Mutations in a minibinder against a bacterial DUF6933 domain-containing protein

Target sequence: MSYSLHCTKKLLDRIKPQIEPGSDEPGTLLGNWYATALFWRPQLVLLVNERTLLPVLLPLAPATTLADRFPQQLESVLTAHGVARERIAAEIAQMSEVRYAKTASRSHVGVMNEFSFLAEVYRDHPGTGDLIEFSLKLAEVPCGPLYKRLGTPERELQFLFAIQPG

Starting binder sequence: MSLYEEARRMNEAELKEFIKRLAEEFLRRYPSGEDAELIRKAVRKAEEEGKFTLRRAGFVVRIYEKAEQ

Co-folded model of the target and the binder:
Amino acid sequence: MSYSLHCTKKLLDRIKPQIEPGSDEPGTLLGNWYATALFWRPQLVLLVNERTLLPVLLPLAPATTLADRFPQQLESVLTAHGVARERIAAEIAQMSEVRYAKTASRSHVGVMNEFSFLAEVYRDHPGTGDLIEFSLKLAEVPCGPLYKRLGTPERELQFLFAIQPG
Amino acid sequence: MSLYEEARRMNEAELKEFIKRLAEEFLRRYPSGEDAELIRKAVRKAEEEGKFTLRRAGFVVRIYEKAEQ
Repeated sequence: MSYSLHCTKKLLDRIKPQIEPGSDEPGTLLGNWYATALFWRPQLVLLVNERTLLPVLLPLAPATTLADRFPQQLESVLTAHGVARERIAAEIAQMSEVRYAKTASRSHVGVMNEFSFLAEVYRDHPGTGDLIEFSLKLAEVPCGPLYKRLGTPERELQFLFAIQPG
Repeated sequence: MSLYEEARRMNEAELKEFIKRLAEEFLRRYPSGEDAELIRKAVRKAEEEGKFTLRRAGFVVRIYEKAEQ
């Protein structure tokens, strides 16, 4: 089963993957992801879920192992959000193959830029050394595209996995 | 109407005024601490970029509403 990472140019320049069309039938509930690099020390990848805008942070290095490390990081983030373990396992089981694609729209670039701004604001704040906790903080912020639904990535995730809001 | 719902109705110039006024109100009441530092940093970075977006307003609103609980 596959999913796509729609990466910014600066991230693709680090991974240097074979570029493919994005997956049109991802096997996961979350579907495809958008990704960019944050050139901090250490350098990070910021991923944002296409469907929920759920953010995930993980180390960039080594860039060639990103696809191997992302499902494990996503498992940890979903656990921290309170997603049931069997739902997480089902999700991760469908992430065996990655397709690298370009970001194709200015709206996705805009979403990446806004999350990069928020991440930079939180940078060096207590708790942001733990990338799981950092990812949770970013998920709490209202997003305009989610207004007519649940308003934040956290709430969209809770709805998708049938979790009672806290 | 909630602060976020008010912000949704605003253009960028209005968002700039909204963000700065809400940040000033927050800092008058809560001038120190981690949330004050986050508010100052968010406003400074938005000014440096010259962009005042709904999501950036949402961040300030989130901090303000948590402090009011």

All structures and binding outcomes described here are computed predictions, not measurements.

The first mutant has methionine in place of the binder's Lys41, which lies against target Val121 and hydrogen-bonds to the backbone of Glu120 and Arg123. The mutation reads as a large loss for predicted binding, and the mutant cannot be placed reliably on the target. Methionine has similar reach but no amino group, so the backbone hydrogen bonds are probably what is missed.

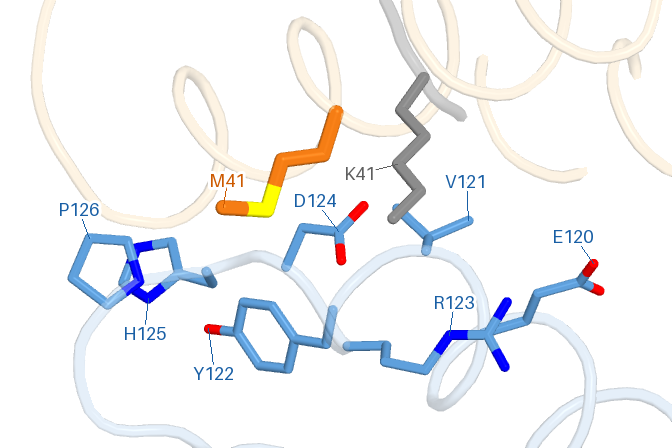
Methionine (orange) in place of Lys41 (gray), with target residues Glu120 through Pro126 (blue). The close-ups each come from a single predicted structure, whose polar contacts are dashed; some don't hold up in repeat predictions, and the text doesn't count them.

Serine is put in place of the binder's Glu49, which only grazes target Phe117. The prediction flags a loss of affinity. No dependable complex emerges; serine may be too short to cover the ring, or less suited to the helix it sits in.

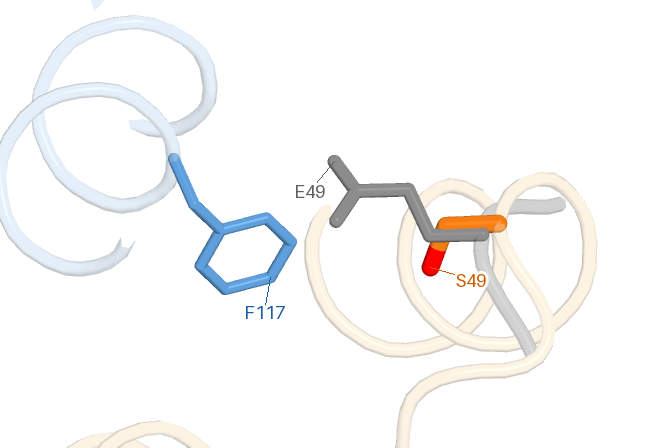
Serine in place of Glu49, with target Phe117.

The binder is altered by glutamate in place of Arg8, which rests on target Tyr147. Its predicted grip stays about as it was, and the parent is retained. Glu8 merely brushes target Gly144, suggesting that neither the positive charge nor arginine's contact with the ring contributes much.

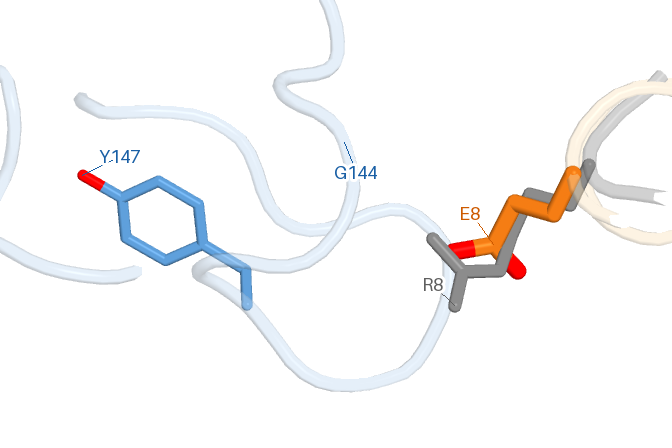
Glutamate in place of Arg8, with target Gly144 and Tyr147.

Aspartate goes in place of the binder's Arg56, which forms a salt bridge with target Glu114 and leans on Phe117. Against the parent, this mutant is predicted to bind far more weakly. Its position on the target is uncertain, but a short acidic side chain would forfeit the bridge and could repel Glu114.

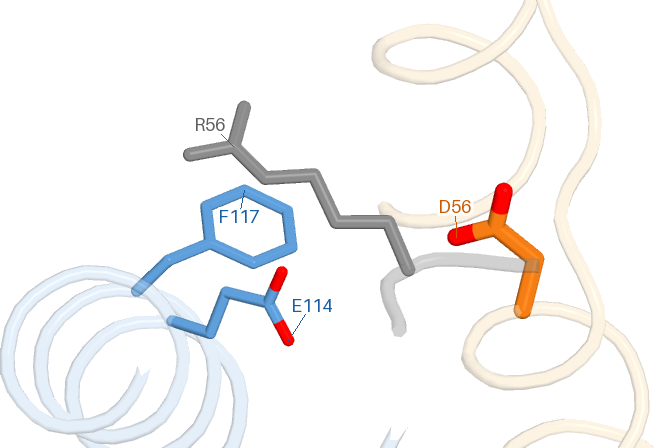
Aspartate in place of Arg56, with target Glu114 and Phe117.

Tyrosine is tried in place of the same Arg56, the partner of target Glu114 and Phe117. This amounts to a large loss for computed binding, with no well-defined complex. A ring could in principle pair with Phe117, but it apparently cannot make up for the missing positive charge.

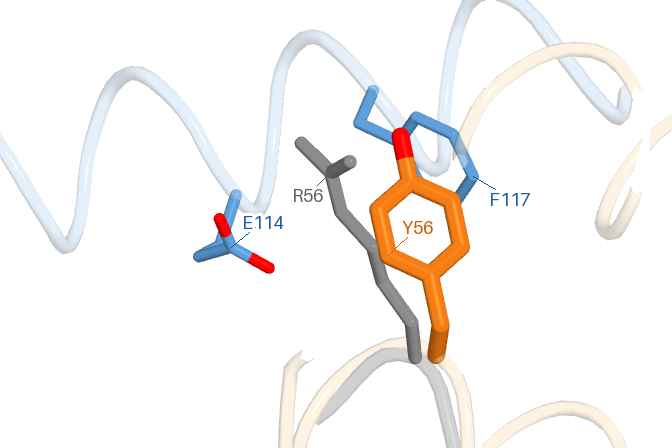
Tyrosine in place of Arg56, laid onto the parent's pose, with target Glu114 and Phe117.

Another mutant has lysine in place of the binder's Leu54, which is in marginal contact with target Gly144. A drop in predicted affinity is flagged, and the binding mode is unresolved. So faint a contact does not explain the result; leucine may help hold the binder's own helices together.

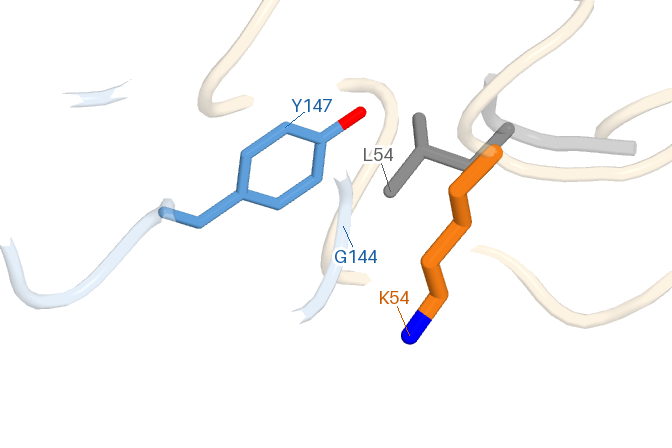
Lysine in place of Leu54, with target Gly144 and Tyr147.

The binder is changed by phenylalanine in place of Glu34, which sits against Pro126 in a target loop. Its modelled grip is greatly loosened. No trustworthy arrangement is found, perhaps because a bulky, nonpolar ring is poorly accommodated at this edge of the site.

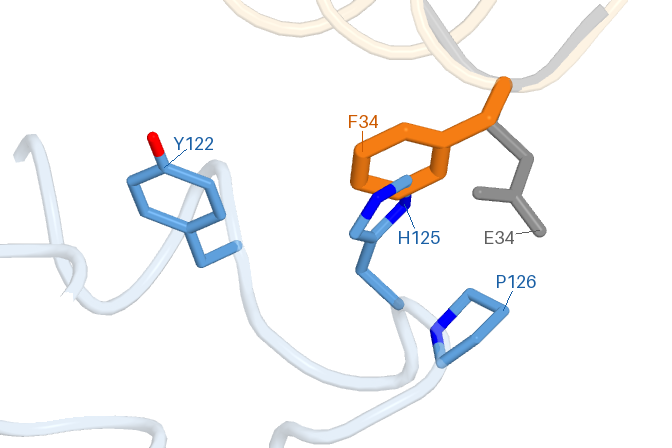
Phenylalanine in place of Glu34, laid onto the parent's pose, with target Tyr122, His125 and Pro126.

Arginine is put in place of Lys51, a binder loop residue that just reaches target Glu114. Mutant and parent are predicted to bind about equally, so lysine stays. Arg51 makes no lasting contact with the target, which suggests that this position adds little to the interface.

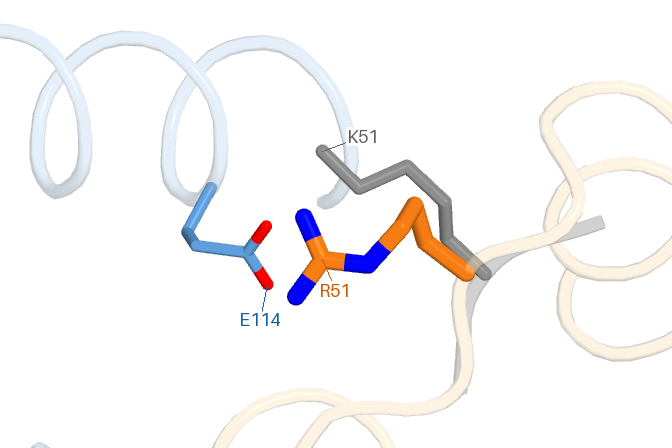
Arginine in place of Lys51, with target Glu114.

Glutamate goes in place of the binder's Gly58, which lightly touches target Val141 and Pro142. The change registers as a large loss for predicted binding, and the mutant has no settled position on the target. Glycine probably lets the helix approach this loop closely, leaving little room for a long, charged side chain.

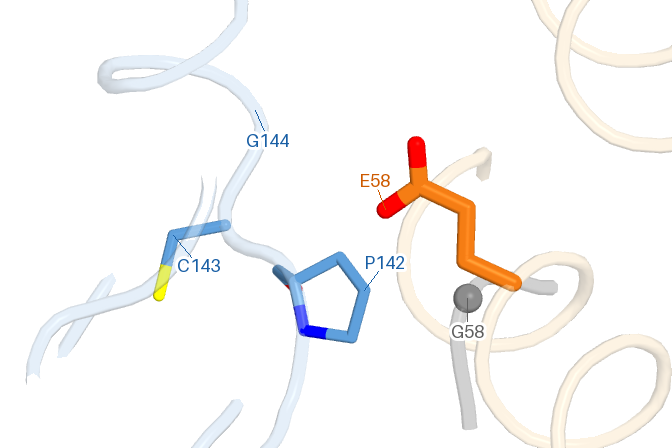
Glutamate in place of Gly58, with target Pro142, Cys143 and Gly144.

Methionine is tried in place of the binder's Glu34, the neighbor of target Pro126. The calculation flags lower affinity, though the fall is smaller than with phenylalanine. The complex is again ill defined. Both replacements remove the carboxylate, so a polar or acidic group may be preferred here, although the contact with proline does not show why.

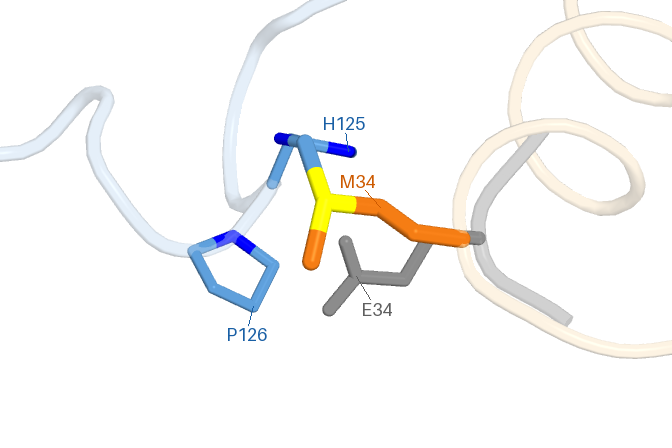
Methionine in place of Glu34, with target His125 and Pro126.

The binder is altered by isoleucine in place of Glu5, which has no persistent contact with the target. Its predicted grip is loosened, and it cannot be positioned with confidence. The contacts offer no explanation; an indirect effect on the binder's first helix is possible.

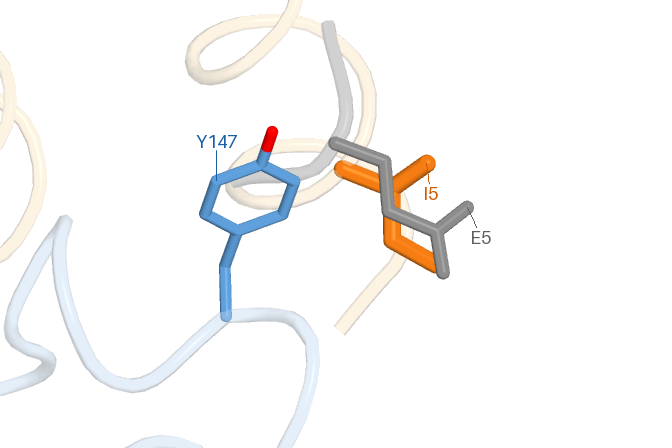
Isoleucine in place of Glu5, with target Tyr147.

Glutamine goes in place of the binder's Arg56, which bridges to target Glu114 beside Phe117. Compared with the parent, the mutant is expected to bind far more weakly, and no reliable complex is obtained. Acidic, aromatic and neutral polar replacements all fare badly, pointing to a need for arginine's charge and reach.

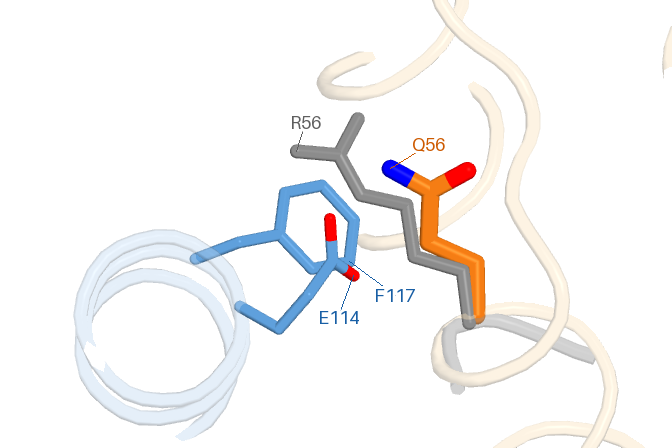
Glutamine in place of Arg56, with target Glu114 and Phe117.

Leucine is put in place of the binder's Glu49, at the fringe of target Phe117. This appears to be a non-event for predicted binding, and the parent is kept. Leu49 settles against Phe117, while binder Glu34 loses contact with target Pro126, so the two changes may cancel. Taken with the serine mutant, this suggests that size or helix preference matters more here than charge.

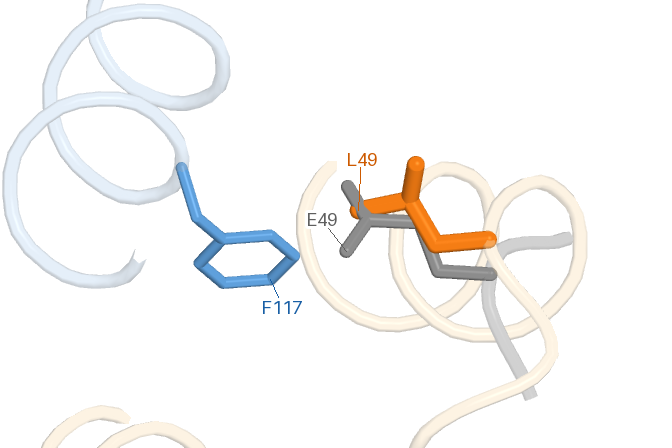
Leucine in place of Glu49, with target Phe117.

The next mutant has leucine in place of the binder's Ala42, which contacts target Val121. The prediction flags an affinity gain, and this mutant becomes the parent. Leu42 keeps Val121 and also reaches Phe117, probably filling space over the hydrophobic face of the target helix that alanine leaves open.

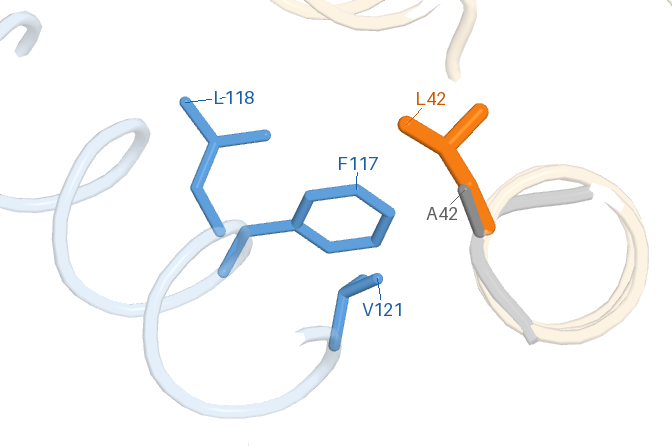
Leucine in place of Ala42, with target Phe117, Leu118 and Val121.

The binder is changed by methionine in place of Arg8, which in the current parent only skims target Lys148. Its computed grip is tightened, and the mutation is carried forward with Leu42. Met8 lies against target Tyr147. Since reversing the charge earlier made little difference, the gain more likely comes from nonpolar contact than from removing a positive charge.

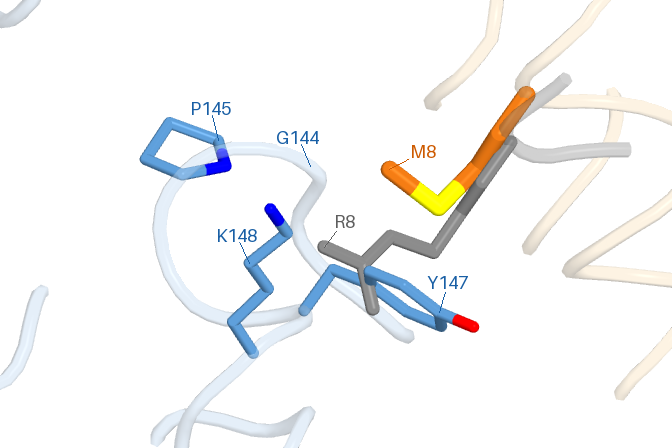
Methionine in place of Arg8, with target Gly144, Pro145, Tyr147 and Lys148.

Methionine goes in place of the binder's Arg55, which contacts target Val111, Glu114, Leu118 and Cys143 and hydrogen-bonds to the backbone of Pro142. Against the parent, the mutant is predicted to bind far more tightly, and it becomes the new parent. Met55 keeps Val111, Glu114 and Cys143, trades Leu118 for Phe115, and gives up the hydrogen bond. This largely hydrophobic patch probably suits an uncharged, flexible side chain better than a charged one that must shed water to enter.

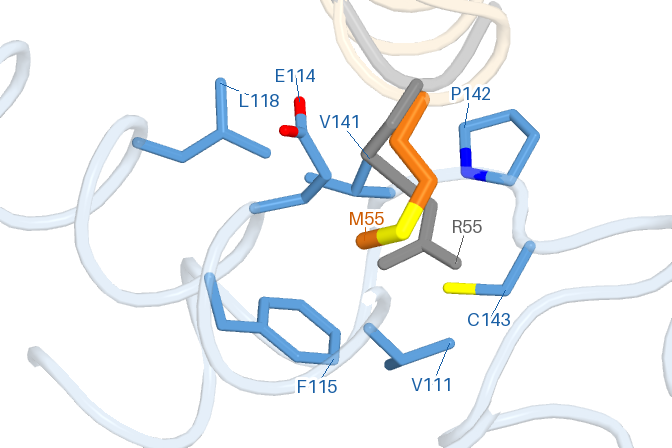
Methionine in place of Arg55, with target Val111, Glu114, Phe115, Leu118, Pro142 and Cys143.

Arginine is put in place of the binder's Lys45, which lies across target Phe117 and Glu120. The mutation reads as neutral for predicted binding and is not adopted. Arg45 keeps these contacts and adds a salt bridge to Glu120, but binder Phe59 loses touch with target Val141. The bridge may be offset by that loss, or be too exposed to add much.

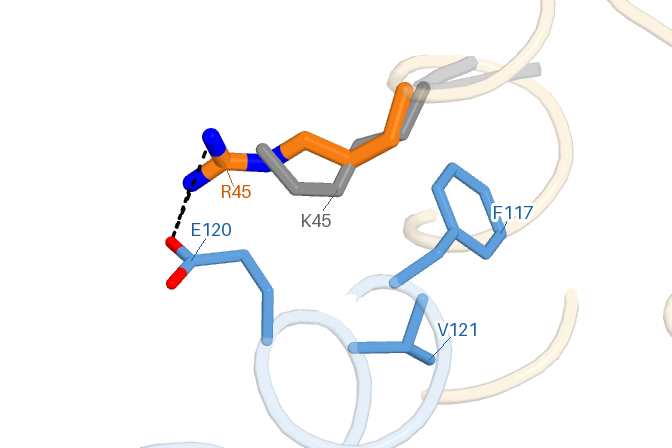
Arginine in place of Lys45, with target Phe117, Glu120 and Val121.

The best design overall combines Met8, Leu42 and Met55. It is predicted to bind far better than the starting binder, with a confidently modelled interface, in which binder Met8 and Glu5 now rest on target Leu150.

Final binder sequence: MSLYEEAMRMNEAELKEFIKRLAEEFLRRYPSGEDAELIRKLVRKAEEEGKFTLMRAGFVVRIYEKAEQ

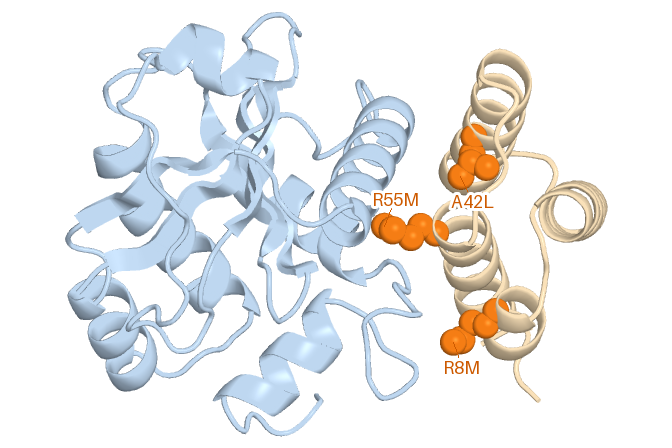
The final complex, with the target in pale blue, the binder in pale orange and the side chains that differ from the start as orange spheres.

The predictions favor a binder that covers this target's hydrophobic surface with nonpolar side chains: methionine at binder position 55 against target Val111, Phe115 and Cys143, leucine at 42 against Phe117 and Val121, and methionine at 8 near Tyr147 and Leu150. Binder Tyr4, Leu38 and Phe59 extend this cover, and Thr53 hydrogen-bonds to target Glu114, though none of these is tested by mutation. The polar anchors to keep are binder Arg56, paired with target Glu114, and Lys41, bonded to the target backbone from Glu120 to Arg123. Binder position 45 accepts lysine or arginine, as does 51, and 49 accepts glutamate or leucine. The predictions disfavor removing the charge at binder positions 41 or 56, crowding 58 with glutamate, keeping arginine at 55, and placing the hydrophobic residues tried at 5 and 34, serine at 49 or lysine at 54.